User: The landmark of this site is a phenylalanine on the target's surface, with several of the nanobody's side chains gathered against it. The target is a polymerase nucleotidyl transferase domain-containing protein from Bacteria, and the binder is a nanobody. What is there before any edit?
Target sequence: MKQASSLGKSRPKVSVLDFTFDEIREFLAAGLKNRNVEKAYIAGSVASGGAGAWSDIDLVVIKKTATPFPERPFEFVGLFDLGVPLDILVYTPEEIARMDANPTAFWRDVQKKWVRIV
Starting nanobody: QVQLVESGGGVVQPGRSLRLSCAASGSISSIYSVGWYRQAPGKQRELVASIRSDDGRINYADSVKGRFTISRDNSKNTMYLQMNSLKPEDTAVYYCYAYIYDDDYGIYAGNHLYWGQGTQVTVSS

Folding the sequences together gives this model.
């Protein structure tokens, strides 16, 4: 089978701009259901209202897990079915507590305009 | 930013072989793992094969062991999936992925899981 062309568009085939915020929120929340997620947030430009056509969705998930940090997003691979680039960061409650006590610039910035969805 | 482009998919008869390629481009810093997932209609993405960069450990899904072989050529930023003895149940869209560290933010921040747009493999008589 030949790969489908992008039809020459100046944007991705599927973009955050193809969805309302509520559609994104509902899709993500549904995919997080029944996975022992304690809290979850949409962060970054989608949450702040500054998203462009090429923006990814930034999702922060808090759950108890023994899985090593780089392997945690693979539990949530179904969320990539939306077709929009997605960055999933999964932290344990203990890791959140440590980051809150000694926040990096990253941690301070991600919390400024995030929106809780779970 | 990193882009992944799959190629090599197609329609083949059962028992035949295909070789998929995944070319990576862009600013590639530190790779944690690379591999292939697949998704049949109405099903969730499932792991097919992966390579860990730190120790070279390769994992295969049980359904493909002995038939599929993952490899990579780091000098070309390309990985491959050799698929032998194809069966109808291998029909799916195949996605390559790369998990790449973003050194600007450290290991617990800026880690990115990138996907290609997928290549269709159809095994049908």
């Amino acid at each position: 089978m030949k790969q489908a062309s992008s039809l020459g568009k100046s944007r991705p085939k599927v973009s955050v701009l193809d969805f309302t915020f509520d559609e994104i929120r509902e899709f993500l929340a549904a995919g997080l259901k029944n996975r022992n997620v304690e809290k979850a947030y949409i962060a970054g430009s989608v949450a702040s209202g500054g998203a462009g056509a090429w923006s990814d969705i930034d999702l922060v998930v808090i759950k108890k897990t023994a899985t090593p940090f780089p392997e945690r997003p693979f539990e949530f691979v179904g969320l990539f079915d939306l077709g929009v680039p997605l960055d999933i960061l999964v932290y344990t409650p203990e890791e959140i507590a440590r980051m809150d006590a000694n926040p990096t610039a990253f941690w301070r910035d991600v919390q400024k305009k995030w929106v809780r969805i779970v | 930013q990193v882009q992944l482009v799959e190629s090599g998919g197609g329609v083949v008869q059962p028992g035949r072989s295909l070789r998929l390629s995944c070319a990576a481009s862009g600013s590639i810093s530190s790779i944690y793992s690379v591999g292939w997932y697949r998704q049949a209609p109405g099903k969730q993405r499932e792991l097919v094969a992966s390579i860990r960069s730190d120790d070279g450990r390769i994992n295969y899904a049980d359904s493909v062991k002995g038939r599929f072989t993952i490899s990579r050529d780091n000098s070309k930023n390309t990985m491959y999936l050799q698929m032998n003895s194809l069966k109808p149940e291998d029909t799916a869209v195949y996605y390559c992925y790369a998990y790449i560290y973003d050194d600007d933010y450290g290991i617990y921040a800026g880690n990115h899981l990138y996907w290609g747009q997928g290549t269709q493999v159809t095994v049908s008589s």

Advisor: That residue is the target's Phe74, and the nanobody's Tyr37, Tyr97, Tyr99 and Leu113 all rest against it. Around it lie more greasy target residues (Phe69, Pro70, Val77, Phe80, Phe106) and acidic ones (Glu71, Asp81, Asp87). The nanobody's framework holds one edge, where Arg45 forms a salt bridge with Asp81. CDR3, the longest loop, covers most of the rest. Numbers simply count along each chain, so they are not a standard antibody scheme. Everything here, structures and outcomes alike, is computed, and no experiment has checked it.

User: Take a first candidate with four CDR3 edits: Y99W, Y108V, A109Y and H112K. What do the old residues do?

Advisor: Tyr99 lies against Pro70, Pro73 and Phe74, and Tyr108 touches Phe69 while its backbone hydrogen-bonds to Tyr91. Ala109 meets Phe106, and His112 hydrogen-bonds to Asp87. With all four replaced, the modelled interaction gets far weaker, so the start remains the best design so far. The model no longer places the new side chains reliably, so there are no contacts to interpret and no way to single out one edit.

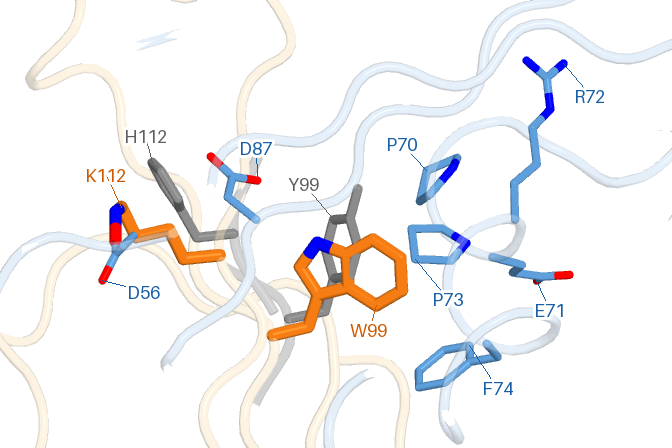
Close-up of Y99W and H112K, with the old side chains gray, the new ones orange and target residues such as Pro70, Phe74 and Asp87 blue. Only one of the repeated predictions is pictured each time, with dashes for its possible hydrogen bonds; the text goes by what most predictions agree on, which may be fewer bonds.

User: What about one edit, I100D, at a CDR3 position with no steady contact to the target?

Advisor: It is predicted to improve binding, and I100D is carried forward. Asp100 doesn't touch the target either, so the change shows up in its neighbours. Tyr99's side chain now hydrogen-bonds to the backbone of Pro70, and Tyr101 and Ile107 reach Phe69. Tyr108 leaves Phe69 for Met99 and Thr104. Perhaps a charged residue is simply more at ease than a greasy one where the target offers it nothing, but the contacts don't settle that.

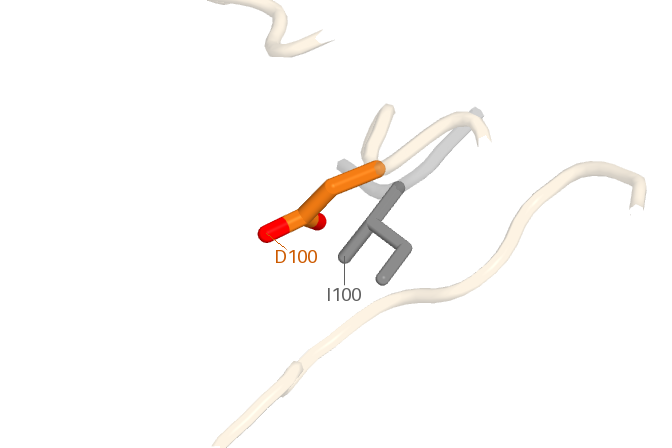
Close-up of I100D, where no target residue is close enough to be drawn.

User: Now Y108P and A109V together. Tyr108 currently touches the target's Met99 and Thr104, and its side chain hydrogen-bonds to the backbone of Asn102. Ala109 makes only slight contact with Phe69, Leu89 and Phe106.

Advisor: The modelled interaction gets far weaker, and neither edit is kept. Pro108 sits against Phe69 and Tyr91, with a backbone hydrogen bond to Tyr91, and Val109 presses on Phe106. Ile107 gives up its contacts with Phe69 and Tyr91. One possible reason is the loss of Tyr108's polar side chain, but the pair can't show which edit matters.

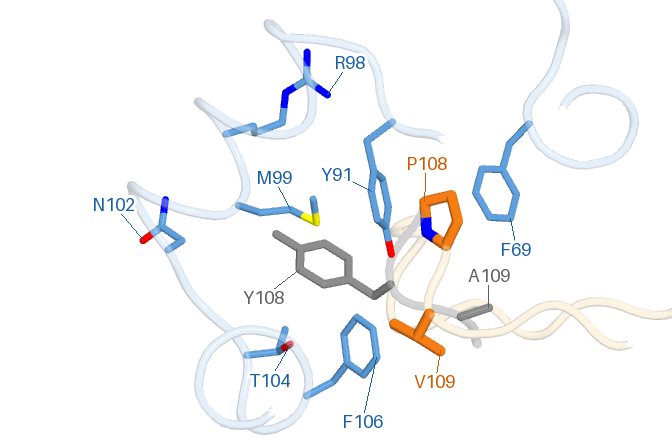
Close-up of Y108P and A109V beside the target's Phe69, Tyr91, Asn102 and Phe106.

User: Then try A109V by itself, on the same best design.

Advisor: Alone, it still leaves the modelled interaction far weaker, so Ala109 stays. Val109 touches Phe106 more firmly than alanine did, and Tyr108 returns to Phe69 and Tyr91, while Tyr101 and Ile107 lose Phe69. The list of contacts doesn't explain so large a drop. Valine is bulkier than alanine, so a lack of room is a fair guess, but only a guess.

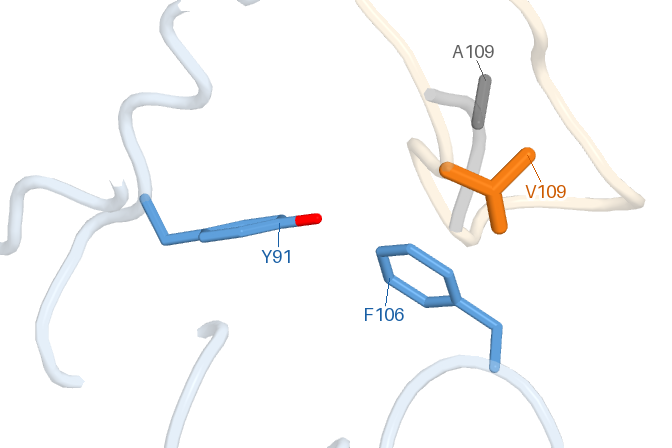
Close-up of A109V beside the target's Tyr91 and Phe106.

User: The next candidate combines S30N in CDR1 with Y99Q, H112R and L113I in CDR3. What is at stake?

Advisor: Ser30 has no steady contact. Tyr99 touches Pro70 and Phe74 and hydrogen-bonds to Pro70's backbone, His112 hydrogen-bonds to Asp87, and Leu113 lies on Phe74 and Phe80. Together the edits are predicted to improve binding, and all four are carried forward. Gln99 keeps the hydrogen bond and Phe74, Ile113 adds Pro73, and Arg112 forms a salt bridge with Asp56. Positive charge probably suits this acidic patch, though the edits can't be credited separately. Tyr108 also swings back to Phe69 and Tyr91 here, as it did with A109V, so that shift alone can't have caused the earlier drop.

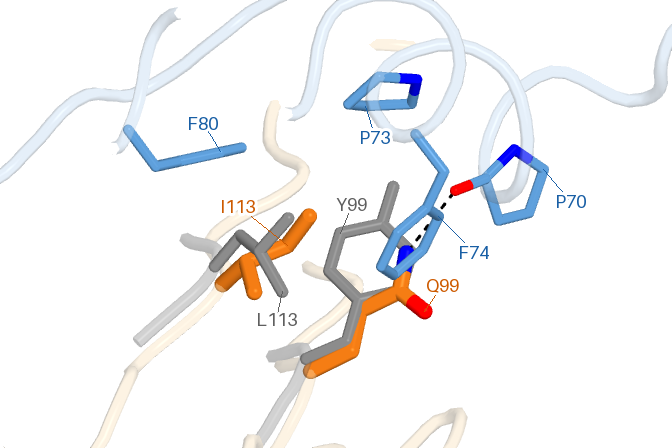
Close-up of L113I and Y99Q beside the target's Pro70, Pro73, Phe74 and Phe80.

User: Two tyrosines next, Y97L and Y101V. Tyr97 rests on Phe74, and Tyr101 on Phe69 and Pro70.

Advisor: Predicted binding stays about level, so the best design so far is unchanged. Leu97 has only a light touch on Phe74, whereas Val101 keeps both of its partners. Arg52 loses its salt bridge with Glu71, and Trp115 gains Phe74. Position 101 seems to need a greasy surface more than an aromatic ring, which would fit valine holding the same contacts.

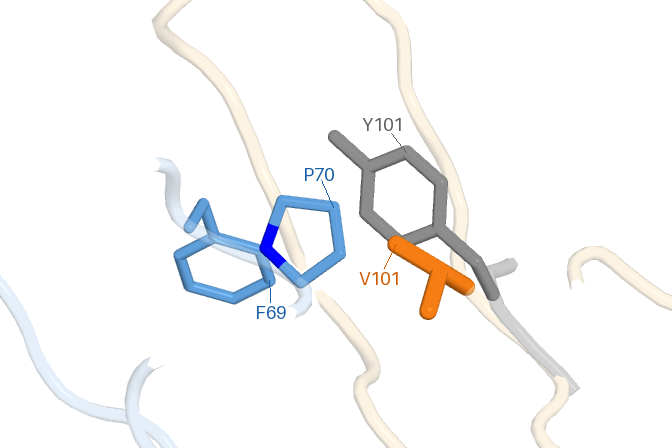
Close-up of Y101V beside the target's Phe69 and Pro70.

User: And Y32F, Y101D, Y108G and G110D as a set?

Advisor: Tyr32 touches Pro70, and Tyr101 touches Phe69 and Pro70. Tyr108 lies against Phe69, Tyr91 and Glu95 and has a backbone hydrogen bond to Tyr91, while Gly110 only grazes Phe69 and Leu89. The set makes the modelled interaction far weaker and is dropped. Phe32 keeps Pro70, but Asp101 touches nothing steadily, Gly108 has little left, and Asn111 loses its hydrogen bonds to the backbones of Phe69 and Pro70. Asp110 also sits near Asp87, and two like charges there probably repel, though the blame can't be divided.

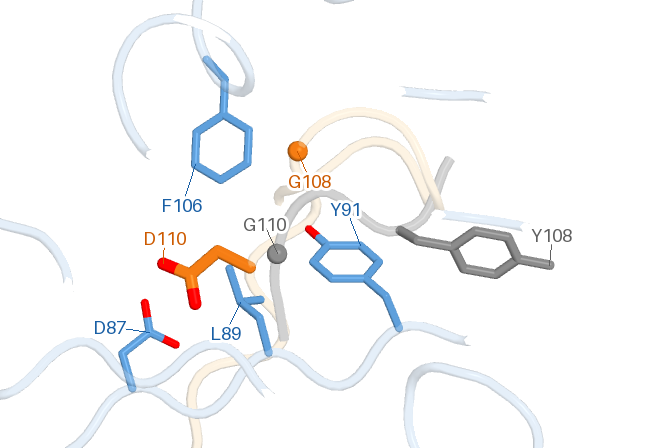
Close-up of Y108G and G110D, with the old binder laid onto the new pose, beside the target's Asp87, Leu89, Tyr91 and Phe106.

User: Suppose Y101V returns, this time with Y108K. The old contacts are the ones you just described.

Advisor: This pair is predicted to improve binding, and both edits are carried forward. Val101 again covers Phe69 and Pro70. Lys108 keeps Phe69, Glu95 and the backbone hydrogen bond to Tyr91, and Asn111 gains a backbone hydrogen bond to Asp87. A positive side chain beside the acidic Glu95 is a likely reason, but no candidate tests Y108K alone.

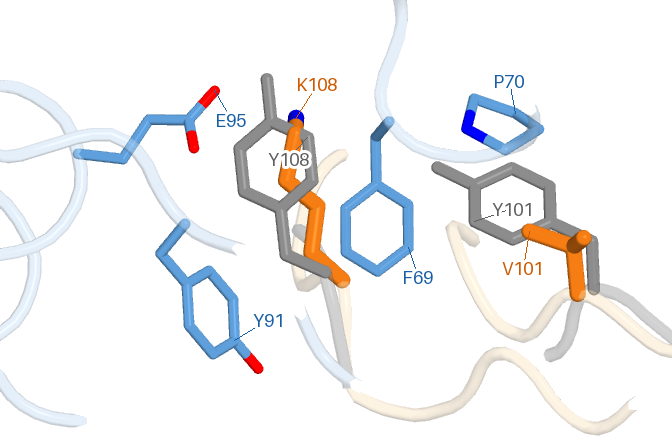
Close-up of Y108K and Y101V beside the target's Phe69, Pro70, Tyr91 and Glu95.

User: Would arginine do better there? Take K108R with I113L, where Ile113 sits on Phe74 and Phe80.

Advisor: Predicted binding holds about level, and neither edit is adopted. Arg108 forms a salt bridge with Glu95 but also comes close to Arg72, a like charge, which may cancel the benefit. Leu113 touches the same two phenylalanines as isoleucine, and Arg112 adds a salt bridge with Asp87.

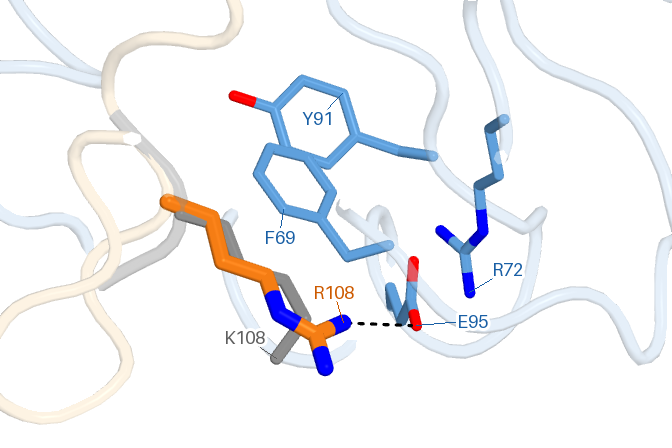
Close-up of K108R beside the target's Phe69, Arg72, Tyr91 and Glu95.

User: Next, Y97N, V101L, D103E and G110A. Tyr97 is on Phe74, Val101 on Phe69 and Pro70, and Asp103 and Gly110 have only glancing contacts.

Advisor: The modelled interaction gets weaker, so the best design so far stands. Leu101 and Ala110 keep their predecessors' contacts, and Glu103 loses a slight one. Asn97, small and polar, hardly reaches Phe74, and Tyr37 and Gln99 each lose a contact as well. The weakened hold on Phe74 is the likeliest reason, although four edits share the result.

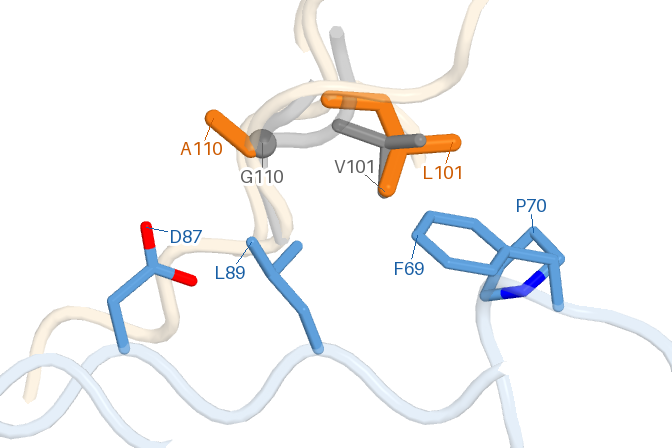
Close-up of V101L and G110A beside the target's Phe69, Pro70, Asp87 and Leu89.

User: What does K108R do without a partner?

Advisor: Lys108 touches Phe69 and Glu95, with its backbone bonded to Tyr91. Swapping it alone makes no clear difference to predicted binding, and lysine is retained. Arg108 again gains the salt bridge with Glu95 and again nears Arg72. The two effects may offset each other.

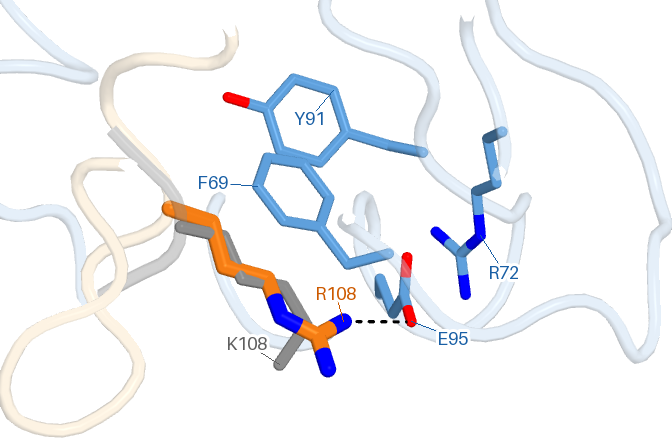
Close-up of K108R alone beside the target's Phe69, Arg72, Tyr91 and Glu95.

User: And Y97D alone, which puts a charge where Tyr97 rests on Phe74?

Advisor: It is predicted to impair binding, and Tyr97 stays. Asp97 scarcely meets Phe74, and Tyr37 loses Val77, though Trp115 picks up Phe74. A small, charged side chain is probably a poor match for a greasy aromatic surface.

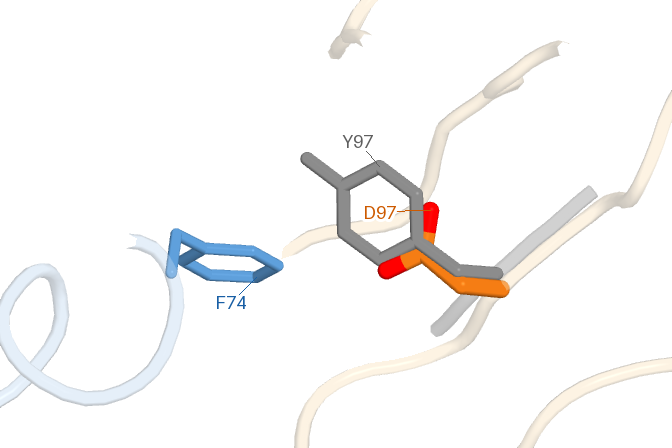
Close-up of Y97D beside the target's Phe74.

User: Now bulk and grease: Y32W, Y97W, K108F and N111M. What does Asn111 contribute?

Advisor: A good deal. Its side chain hydrogen-bonds to the backbones of Phe69 and Pro70, its own backbone bonds to Asp87, and it touches Phe69 and Pro73. Tyr32 sits on Pro70, Tyr97 on Phe74, and Lys108 on Phe69 and Glu95. With all four edits the modelled interaction gets far weaker, and none is kept. The whole pose shifts. Trp32 and Trp97 keep their partners, but Phe108 retains only the backbone bond to Tyr91, and Met111 touches Phe69, Pro73 and Leu89 without any hydrogen bond. Losing polar groups at 108 and 111 may be the cause, but the set can't prove it.

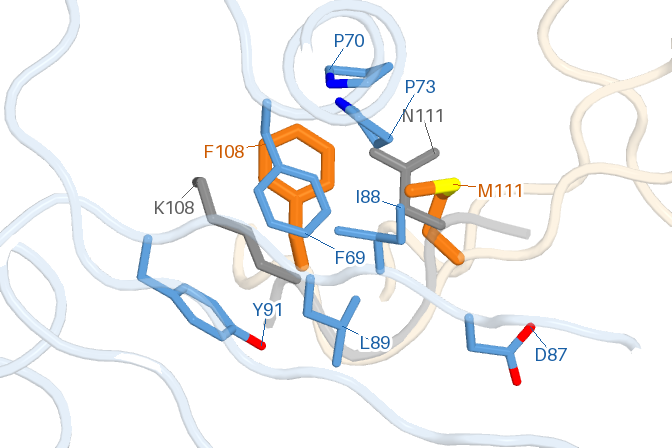
Close-up of N111M and K108F beside the target's Phe69, Pro70, Asp87 and Tyr91.

User: Consider V101P with R112G. Val101 covers Phe69 and Pro70, and Arg112 has its salt bridge with Asp56 and also touches Asp87.

Advisor: The modelled interaction becomes far weaker, and both edits are discarded. Neither new residue is placed with any certainty, so no new contacts can be read. Glycine has no side chain to replace arginine's charge, which may be part of the reason, but proline's share is unknown.

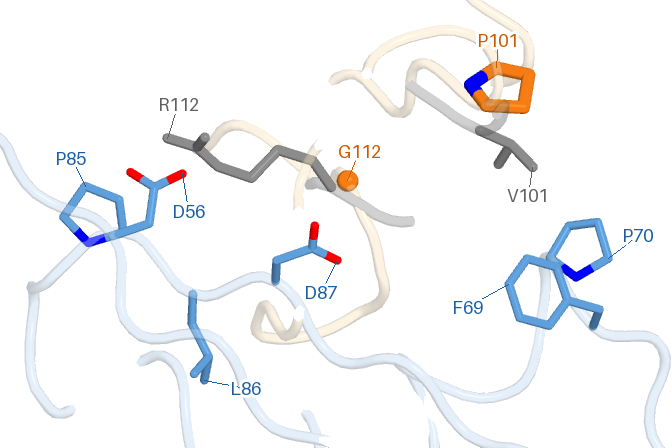
Close-up of V101P and R112G, with the variant laid onto the earlier design's pose, beside the target's Asp56, Phe69, Pro70 and Asp87.

User: What if R52N in CDR2 is paired with N111W? Arg52 now makes only faint contact with Glu71, and Asn111 has the hydrogen bonds you listed.

Advisor: Predicted binding drops sharply, so Arg52 and Asn111 remain. Asn52 touches nothing steadily. Trp111 lies on Phe69 and Pro70 but makes none of asparagine's hydrogen bonds, and Val101 is pushed off those same two residues. Tryptophan's size and its missing hydrogen bonds are the probable reason, with a smaller part for R52N not excluded.

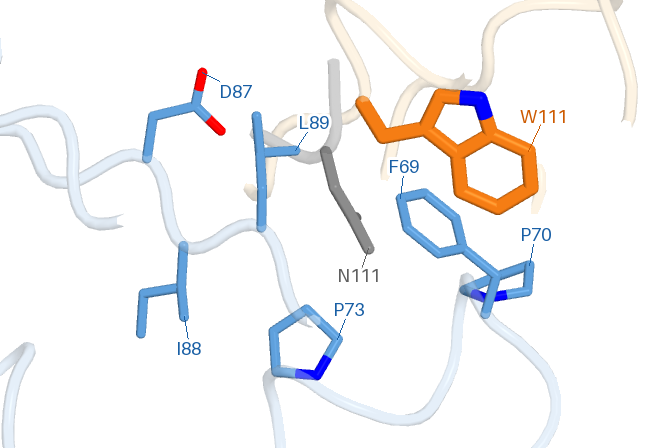
Close-up of N111W beside the target's Phe69, Pro70, Pro73 and Asp87.

User: Back to Tyr97 on Phe74. What does Y97F do, which removes only the hydroxyl?

Advisor: Predicted binding is about the same, and tyrosine is kept. Phe97 still rests on Phe74, and Arg112 adds a salt bridge with Asp87. The aromatic ring, rather than the hydroxyl, seems to be what counts.

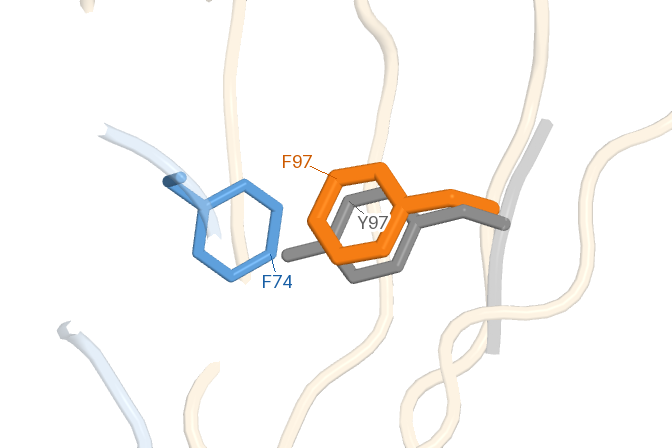
Close-up of Y97F beside the target's Phe74.

User: How about Y32Q, Y97V, A109Y and R112F? They replace contacts with Pro70, Phe74, Phe106, and the Asp56 and Asp87 pair, in that order.

Advisor: The modelled interaction gets far weaker, and the set is rejected. Gln32 and Val97 lose steady contact altogether. Tyr109 still meets Phe106, and Phe112 still touches Asp87 but can't form a salt bridge with Asp56. Lost aromatic contact and lost charge both plausibly contribute, in proportions the set can't reveal.

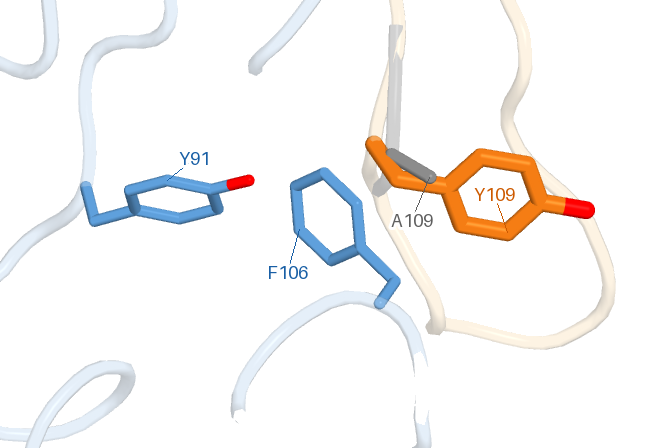
Close-up of A109Y beside the target's Tyr91 and Phe106.

User: And Y97H with I113L, where Tyr97 sits on Phe74 and Ile113 on Phe74 and Phe80?

Advisor: The pair is predicted to impair binding, so the best design so far doesn't change. His97 still touches Phe74, and Leu113 keeps both phenylalanines, but Tyr37 loses Val77. I113L was harmless alongside K108R, so suspicion falls on histidine, perhaps because it is more polar than tyrosine.

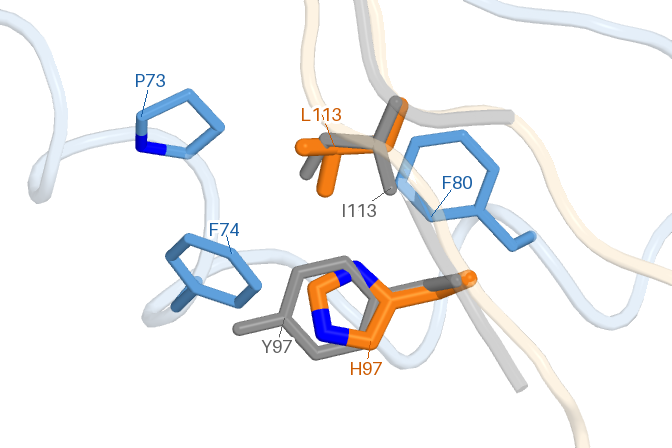
Close-up of I113L and Y97H beside the target's Pro73, Phe74 and Phe80.

User: Which design is the overall best, then, and what does this target want from a binder?

Advisor: The best is the start plus S30N, Y99Q, I100D, Y101V, Y108K, H112R and L113I, and its modelled interaction is far stronger than the start's.
Best design: QVQLVESGGGVVQPGRSLRLSCAASGSISNIYSVGWYRQAPGKQRELVASIRSDDGRINYADSVKGRFTISRDNSKNTMYLQMNSLKPEDTAVYYCYAQDVDDDYGIKAGNRIYWGQGTQVTVSS

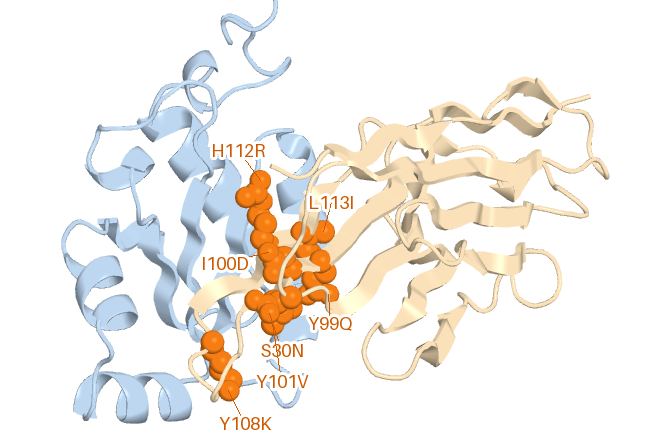
The whole final complex, with the target pale blue, the binder pale orange and the side chains that differ from the start shown as orange spheres.

The predictions favor a greasy core with polar and positive residues around it. Position 97 faces Phe74 and wants an aromatic ring. Phenylalanine matches tyrosine, aspartate alone is worse, and asparagine and histidine fare worse in company. Leucine got by when paired with Y101V. Position 101 wants a modest greasy side chain over Phe69 and Pro70, and valine serves. Position 113 accepts isoleucine or leucine against Phe74 and Phe80.

Near the acidic residues, positive charge looks useful: lysine or arginine at 108 by Glu95, and arginine at 112 by Asp56 and Asp87. Asn111 is best left alone, since both sets that replaced it with something larger and greasier did far worse. Ala109 should stay small. Valine alone is strongly unfavorable there, and both sets with tyrosine also failed badly. An acid at 110, close to Asp87, is best avoided, though that was seen only within a set. The framework contacts of Tyr37, Gln39, Arg45 and Trp115 were never edited, so they are worth keeping, but their importance is untested even in the predictions.